Client: The target is Ribonuclease P protein component: MAEAPHTLKFERLRKRPDFLLAAKAPALSRGAVFIQMRQRTDDDPTVRVGFTATKKIGGAVERNRAKRRLREAARLVLPLHARPSHDYVFIARGGTGTREWARLLDDVKTALISLAADLDRGGTKVSRRSNGALHDAAPSSQPDPTVSG

The starting minibinder is: GEEDEEAYERFLENLFDLIDYLERRFEEENPNASSAETERFYRFIQRIIQRERARFFKRHEGLEIGYSAFDLDV

Modelled complex:
Amino acid sequence: MAEAPHTLKFERLRKRPDFLLAAKAPALSRGAVFIQMRQRTDDDPTVRVGFTATKKIGGAVERNRAKRRLREAARLVLPLHARPSHDYVFIARGGTGTREWARLLDDVKTALISLAADLDRGGTKVSRRSNGALHDAAPSSQPDPTVSG
Amino acid sequence: GEEDEEAYERFLENLFDLIDYLERRFEEENPNASSAETERFYRFIQRIIQRERARFFKRHEGLEIGYSAFDLDV
């Protein structure tokens, strides 16, 4: 295929209930970005992308700048790392508006890669403790919370 | 309810403050951190994020309303 046959379609996530659903999904932070990544259960391959900031970021000007920088970073990075049928919510942190641009791009890239890796290794809630094989003789006291509860 | 919607925003603000603090301390205490030390630090941060979010959602099982208190980019 000479073209990109799996070019993902991107839409903006706009409805507040969808933001709430994404809030419960796996999340990760790197540098000046916090990203929530929700796998949807519909058959729509479209990637939906949302942006938000808390009031503690500052006034409207500061929050809009931070959100604008996240939108631009996502526009450049998501096509390379996004998964079909996922919602991504980018949440600004205090440094989003002022972080050096190349570093902000790296934050987004690193966060997306790490989230995808986490999801692949142990994203299913029912399989968090599914292996009792090689290390079931060495009990661990680490808490392993289930994402379903 | 409305308290649950505002609670998540406040939770995130507090979580971000904690992460900022820990990152600042790490940089101050480890100005020449190796890649391995930095990776270990961020794994520690991720465990805090996972634990604190799990605690939050367990306490707020009825949080079904969106981010009405957030400045959403709609």

Consultant: All structures and outcomes here are computed predictions, not measurements.

Client: The first step is E9Q. Binder Glu9 touches target Thr54 and hydrogen-bonds to the Lys55 backbone. What happens?

Consultant: Predicted binding is greatly reduced. Gln9 keeps those contacts, so they don't explain it; losing negative charge beside target lysines may.

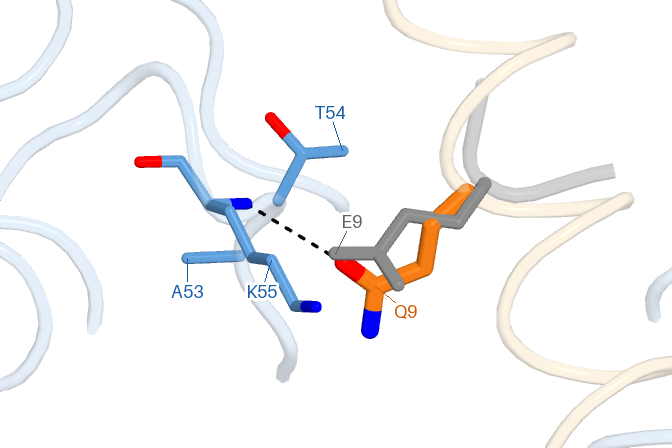
E9Q beside target Ala53, Thr54 and Lys55, with the old side chain gray, the new orange and target residues blue. Dashes in these pictures mark polar contacts in a single prediction; the description keeps to bonds found in a majority of the models.

Client: And E13R? Glu13 hydrogen-bonds to target Thr54 and the Lys56 backbone.

Consultant: It is predicted to be strongly deleterious. Arg13 finds no lasting partner and the binder sits differently, perhaps repelled by the target's lysines.

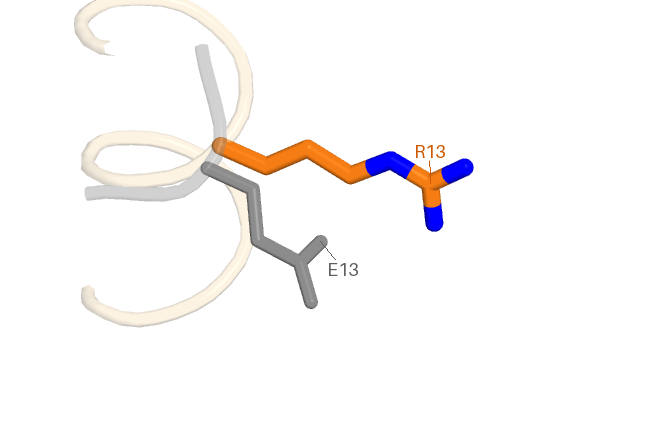
E13R, with the old binder overlaid on the new pose.

Client: What about E9L/F16M? Glu9 meets target Thr54 and Lys55; Phe16 rests against target Phe34, Ile91 and Arg93.

Consultant: The pair is predicted to weaken binding sharply. No reliable arrangement emerges; lost charge, lost aromatic packing or both could be responsible.

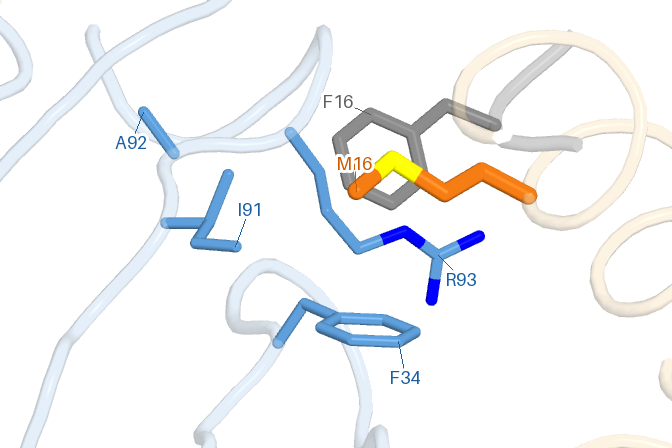
F16M beside target Phe34, Ile91 and Arg93.

Client: Y8F/E64L? Tyr8 touches target Ala23 and hydrogen-bonds to Gln36, while Glu64 grazes target Leu20.

Consultant: Predicted binding is much reduced, and the binder's placement is uncertain. Phenylalanine lacks tyrosine's hydrogen-bonding hydroxyl, a possible cause, though neither replacement is isolated.

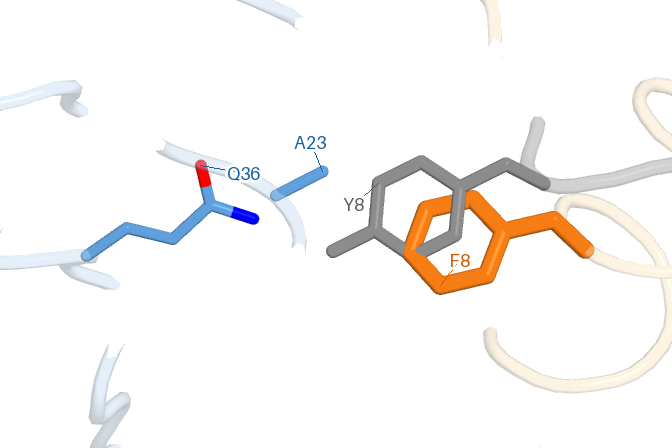
Y8F beside target Ala23 and Gln36.

Client: E9R/R53I? Glu9 contacts target Thr54 and Lys55; Arg53 hydrogen-bonds to the target backbone at Ala23 and Ala25.

Consultant: This variant is predicted to bind more weakly. Arg9 has no stable contact, and Ile53 touches target Lys24 instead. Charge reversal and lost hydrogen bonds may both contribute.

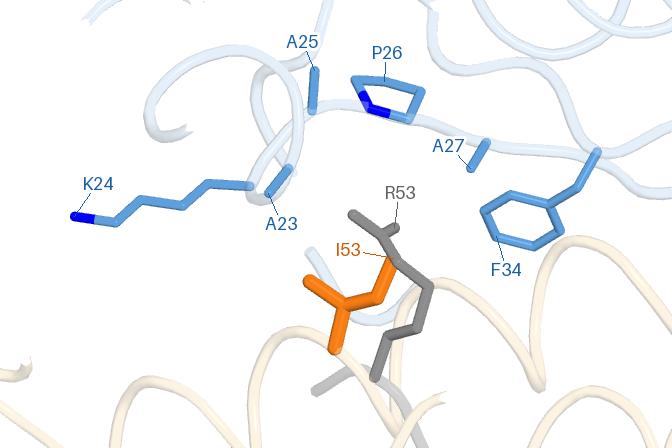
R53I beside target Ala23, Lys24, Ala25 and Ala27.

Client: E52R/L63E? Glu52 has no regular target partner, and Leu63 only brushes target Lys24.

Consultant: Predicted binding is improved, so this replaces the starting design as the reference for subsequent steps. Neither new residue steadily touches the target, leaving the gain unexplained by contacts.

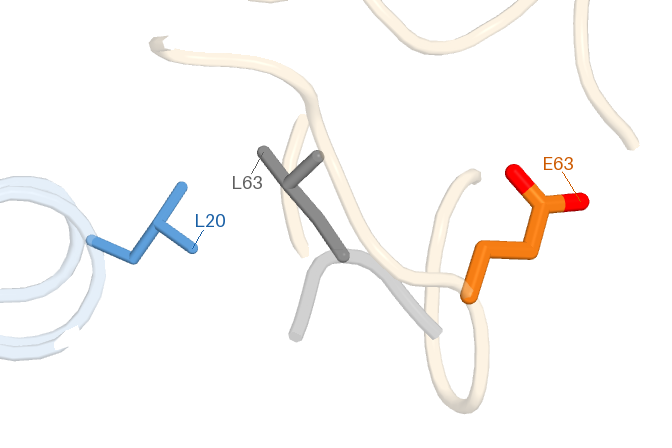
L63E beside target Leu20.

Client: How does I19L fare? Ile19 lightly touches target Ser29 and Arg93.

Consultant: It is predicted to be beneficial and joins the reference. Leu19 lies against target Arg93, and binder Tyr67 against target Ala23. Leucine's different branching probably fits arginine's long side chain better.

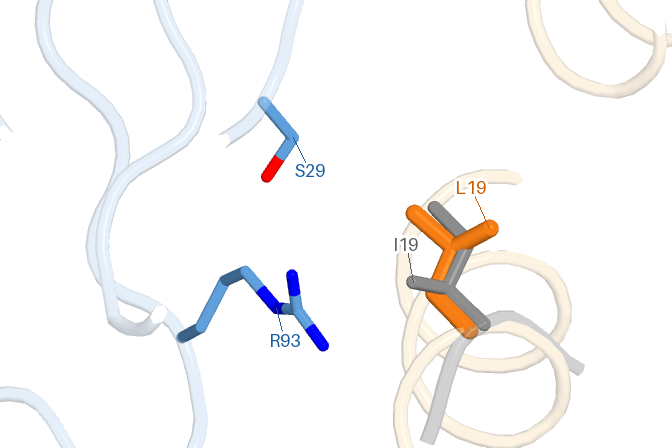
I19L beside target Ser29 and Arg93.

Client: Y8K/F16Y/I65T? Tyr8 hydrogen-bonds to target Ala23 and Gln36, Phe16 meets target Phe34, Ile91 and Arg93, and Ile65 touches target Leu20.

Consultant: Together they are predicted to weaken binding greatly. With no dependable pose, the cause is unclear, though each replacement makes a packing residue more polar.

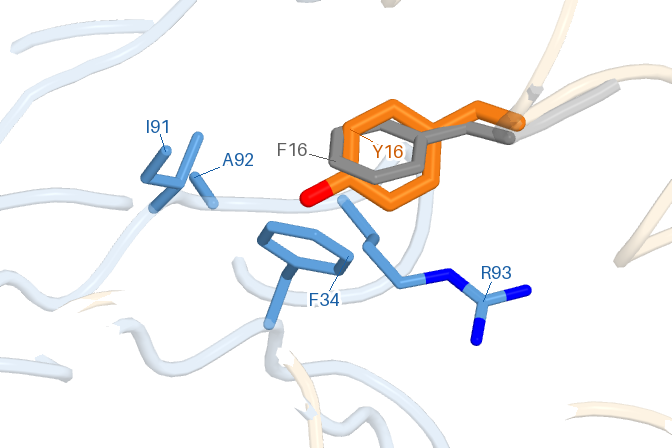
F16Y overlaid on the earlier pose, beside target Phe34, Ile91 and Arg93.

Client: Y8Q/E13Y/I65V? Tyr8 and Ile65 have those same partners, and Glu13 engages target Thr54 and Lys56.

Consultant: This is predicted to bind far more weakly. Gln8 skims target Ala23, Tyr13 touches target Lys56 without hydrogen bonds, and Val65 disengages. Binder Asp17 also loses its salt bridge to that lysine. The losses may add up.

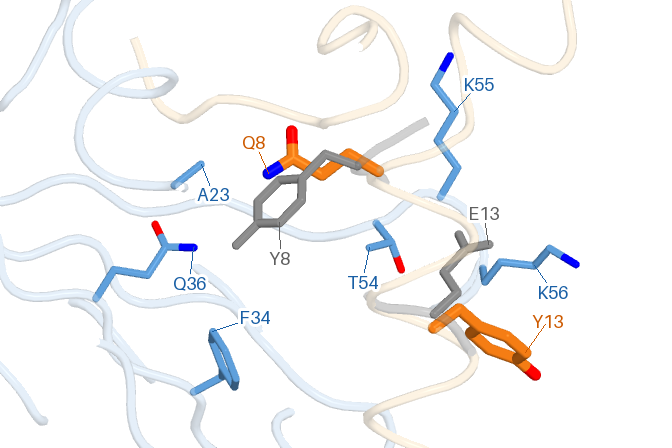
E13Y and Y8Q with target Ala23, Gln36, Thr54 and Lys56.

Client: And E23Y? Glu23 forms a salt bridge with target Arg93.

Consultant: Predicted binding is reduced. Tyr23 leans on target Gly31, which probably cannot repay the lost charge pairing. Binder Glu13 also loses its hydrogen bond to target Thr54.

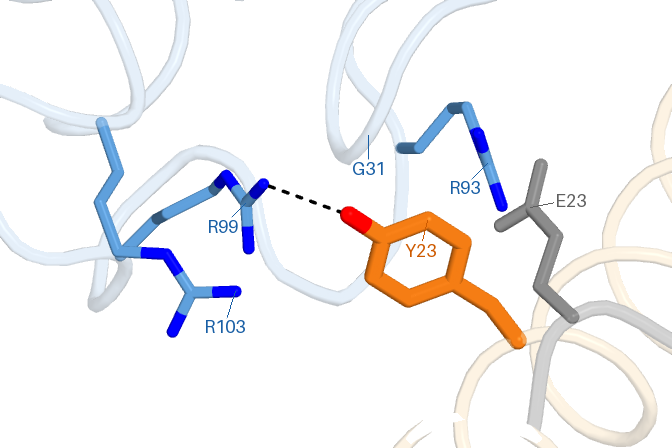
E23Y beside target Gly31, Arg93, Arg99 and Arg103.

Client: E9D/F70V/L72M? Glu9 contacts target Thr54 and Lys55, Phe70 target Thr52 and Thr54, and Leu72 target Phe19.

Consultant: The combination is predicted to strengthen binding and becomes the reference. The pose shifts: Val70 meets target Arg16 and Phe19, Met72 reaches target Thr54, Lys55 and Arg63, and Asp9 grazes target Thr54. The binder's tail may fit better, but no single replacement can take the credit.

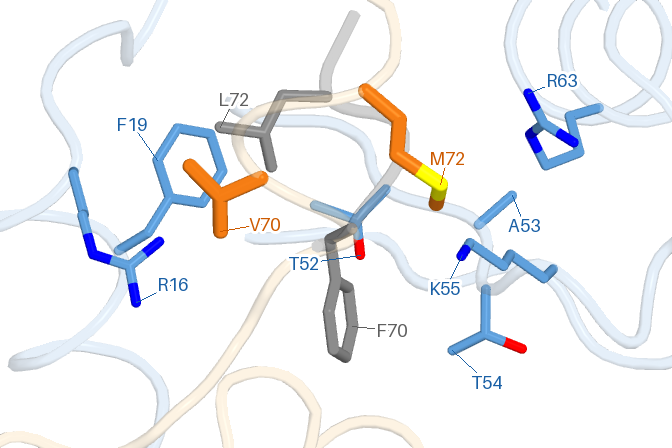
L72M and F70V near target Arg16, Phe19, Thr54 and Arg63, with the old binder overlaid on the new pose.

Client: I65L/Y67P? Both old residues hydrogen-bond through their backbones to target Arg16; Tyr67 also touches target Leu20 and hydrogen-bonds to Thr52.

Consultant: Predicted binding is essentially unchanged, so the reference stays. In a shifted pose, Leu65 makes only glancing contact, while Pro67 keeps the backbone bond and meets target Phe19 and Thr52, perhaps compensating for the tyrosine.

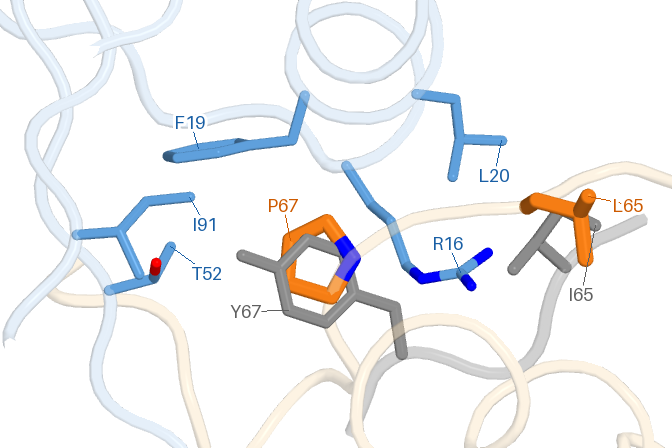
Y67P and I65L beside target Arg16, Phe19, Leu20 and Thr52.

Client: F16Q/R53M/D71E? Phe16 covers target Phe34, Ile91 and Arg93, Arg53 bonds to the target backbone, and Asp71 pairs with target Arg16.

Consultant: This step is predicted to be deleterious. Glu71 keeps the salt bridge, but Gln16 moves to target Lys56 and Met53 merely touches target Ala23. Lost hydrophobic packing and hydrogen bonds are plausible causes.

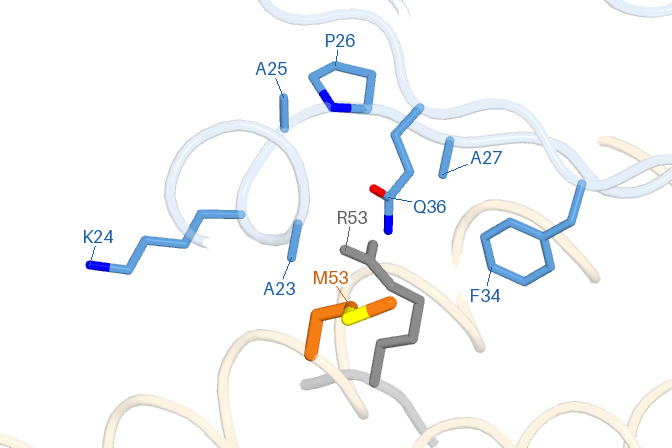
R53M beside target Ala23, Ala25 and Ala27.

Client: What about Y67E alone? Tyr67 contacts target Arg16, Leu20 and Thr52.

Consultant: It is predicted to weaken binding. Glu67 makes no persistent contact; a carboxylate likely suits this partly hydrophobic patch poorly.

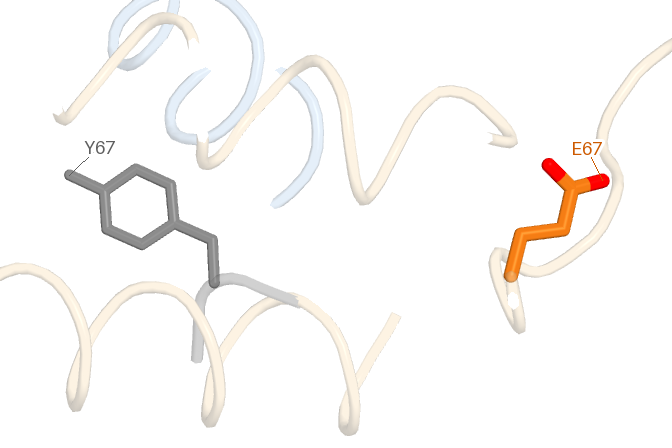
Y67E, with the old binder overlaid on the new pose.

Client: D9E/E23K? Asp9 brushes target Thr54, and Glu23 pairs with target Arg93.

Consultant: Predicted binding is sharply reduced. Glu9 regains its bond to the target's Lys55 backbone, but Lys23 loses the salt bridge and approaches target Arg99. Repulsion may contribute, as may tail contacts lost when the pose shifts.

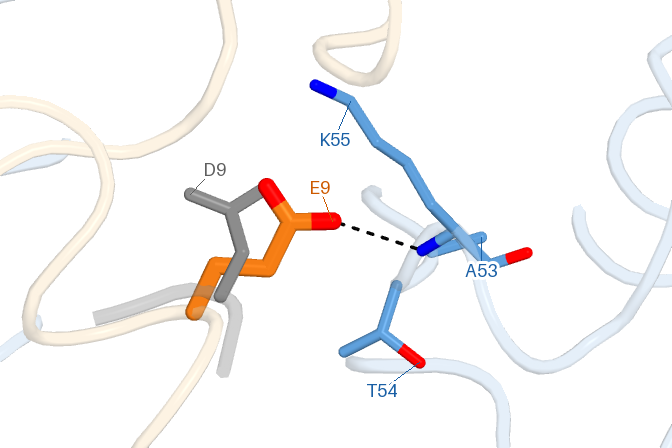
D9E beside target Ala53, Thr54 and Lys55.

Client: E13Y/E23Q? Glu13 hydrogen-bonds to target Thr54 and Lys56; Glu23 bridges to target Arg93.

Consultant: The variant is predicted to bind more weakly. Tyr13 lies against target Lys55 and Lys56, while Gln23 hardly reaches target Gly31 and Arg93. Removing acids probably lessens attraction to these basic patches.

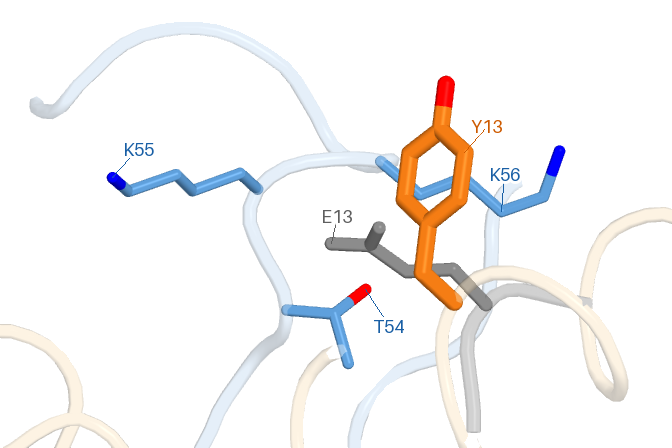
E13Y beside target Thr54, Lys55 and Lys56.

Client: E6M/L19R? Glu6 forms a salt bridge with target Lys55, and Leu19 rests on target Arg93.

Consultant: These are predicted to be strongly deleterious together. Met6 disengages. Arg19 hydrogen-bonds to target Ser29 and Gly31 but sits near target Arg93, which loses its bridge to binder Glu23. The electrostatic costs likely outweigh the new bonds.

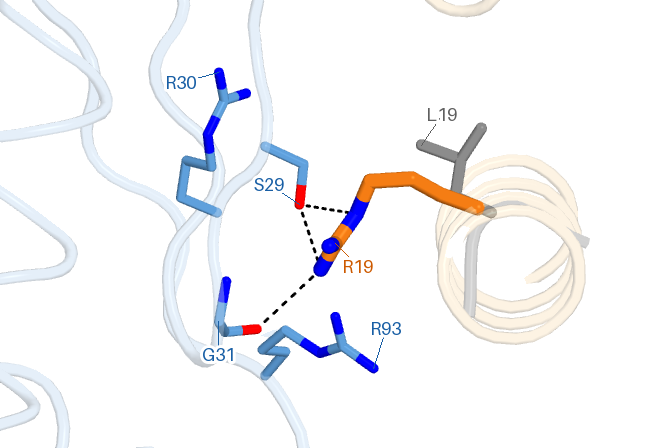
L19R near target Ser29, Arg30, Gly31 and Arg93, with the old binder overlaid on the new pose.

Client: F16L/Y67W/A69I? Phe16 touches target Phe34, Ile91 and Arg93; Tyr67 target Arg16, Leu20 and Thr52; and Ala69 target Thr54.

Consultant: Predicted binding is reduced. Leu16 loses target Ile91, Trp67 spreads over a patch including target Phe19 and Ile91, and Ile69 meets target Arg16 and Phe19. The shifted pose loosens binder Glu13 and Leu19, possibly outweighing the added packing.

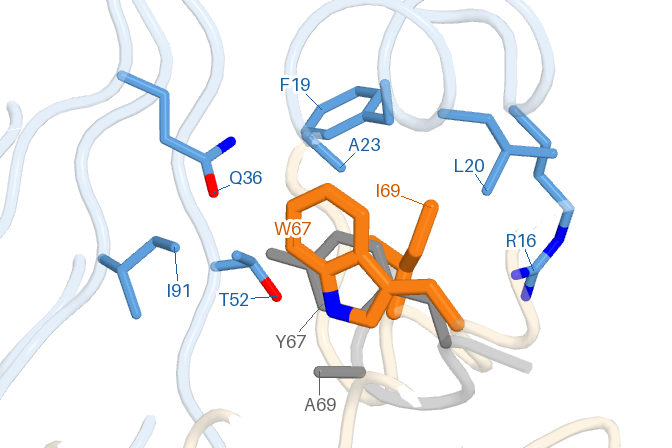
Y67W and A69I beside target Arg16, Phe19, Leu20 and Ile91.

Client: Which design is best overall?

Consultant: The reference carrying E9D/I19L/E52R/L63E/F70V/L72M, which is predicted to bind far more tightly than the start: GEEDEEAYDRFLENLFDLLDYLERRFEEENPNASSAETERFYRFIQRIIQRRRARFFKRHEGEEIGYSAVDMDV

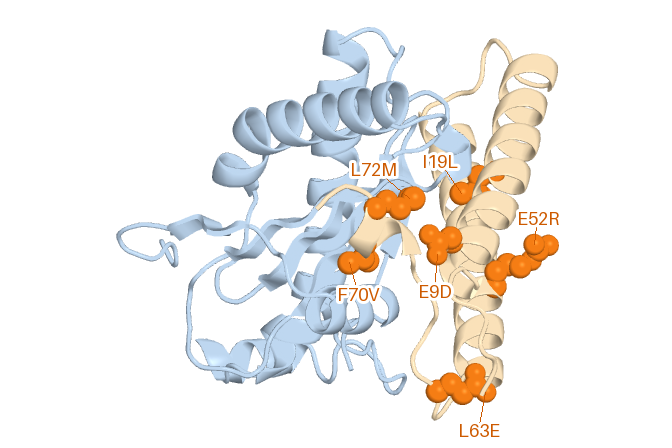
The final complex, with the target pale blue, the binder pale orange and changed side chains as orange spheres.

Client: What does this target want from a binder?

Consultant: The predictions favor a hydrophobic center flanked by acids. Binder Leu12 and Phe16 cover target Phe34 and Ile91, with Leu19 against target Arg93. Binder Glu6, Glu13 and Asp17 face target Lys55 and Lys56, with an acid nearby at binder position 9, while Asp20 and Glu23 pair with target Arg93.

They also favor keeping binder Tyr8 and Arg53 for hydrogen bonds to target Gln36 and the backbone around Ala23, although these, like binder Phe16, change only in combinations. The binder's tail is more adaptable, accommodating Val70, Met72 and either tyrosine or proline at 67.

The predictions argue against removing the binder's acids at 9, 13 or 23, placing positive charge near target Lys56 or Arg93, and putting glutamate at binder position 67.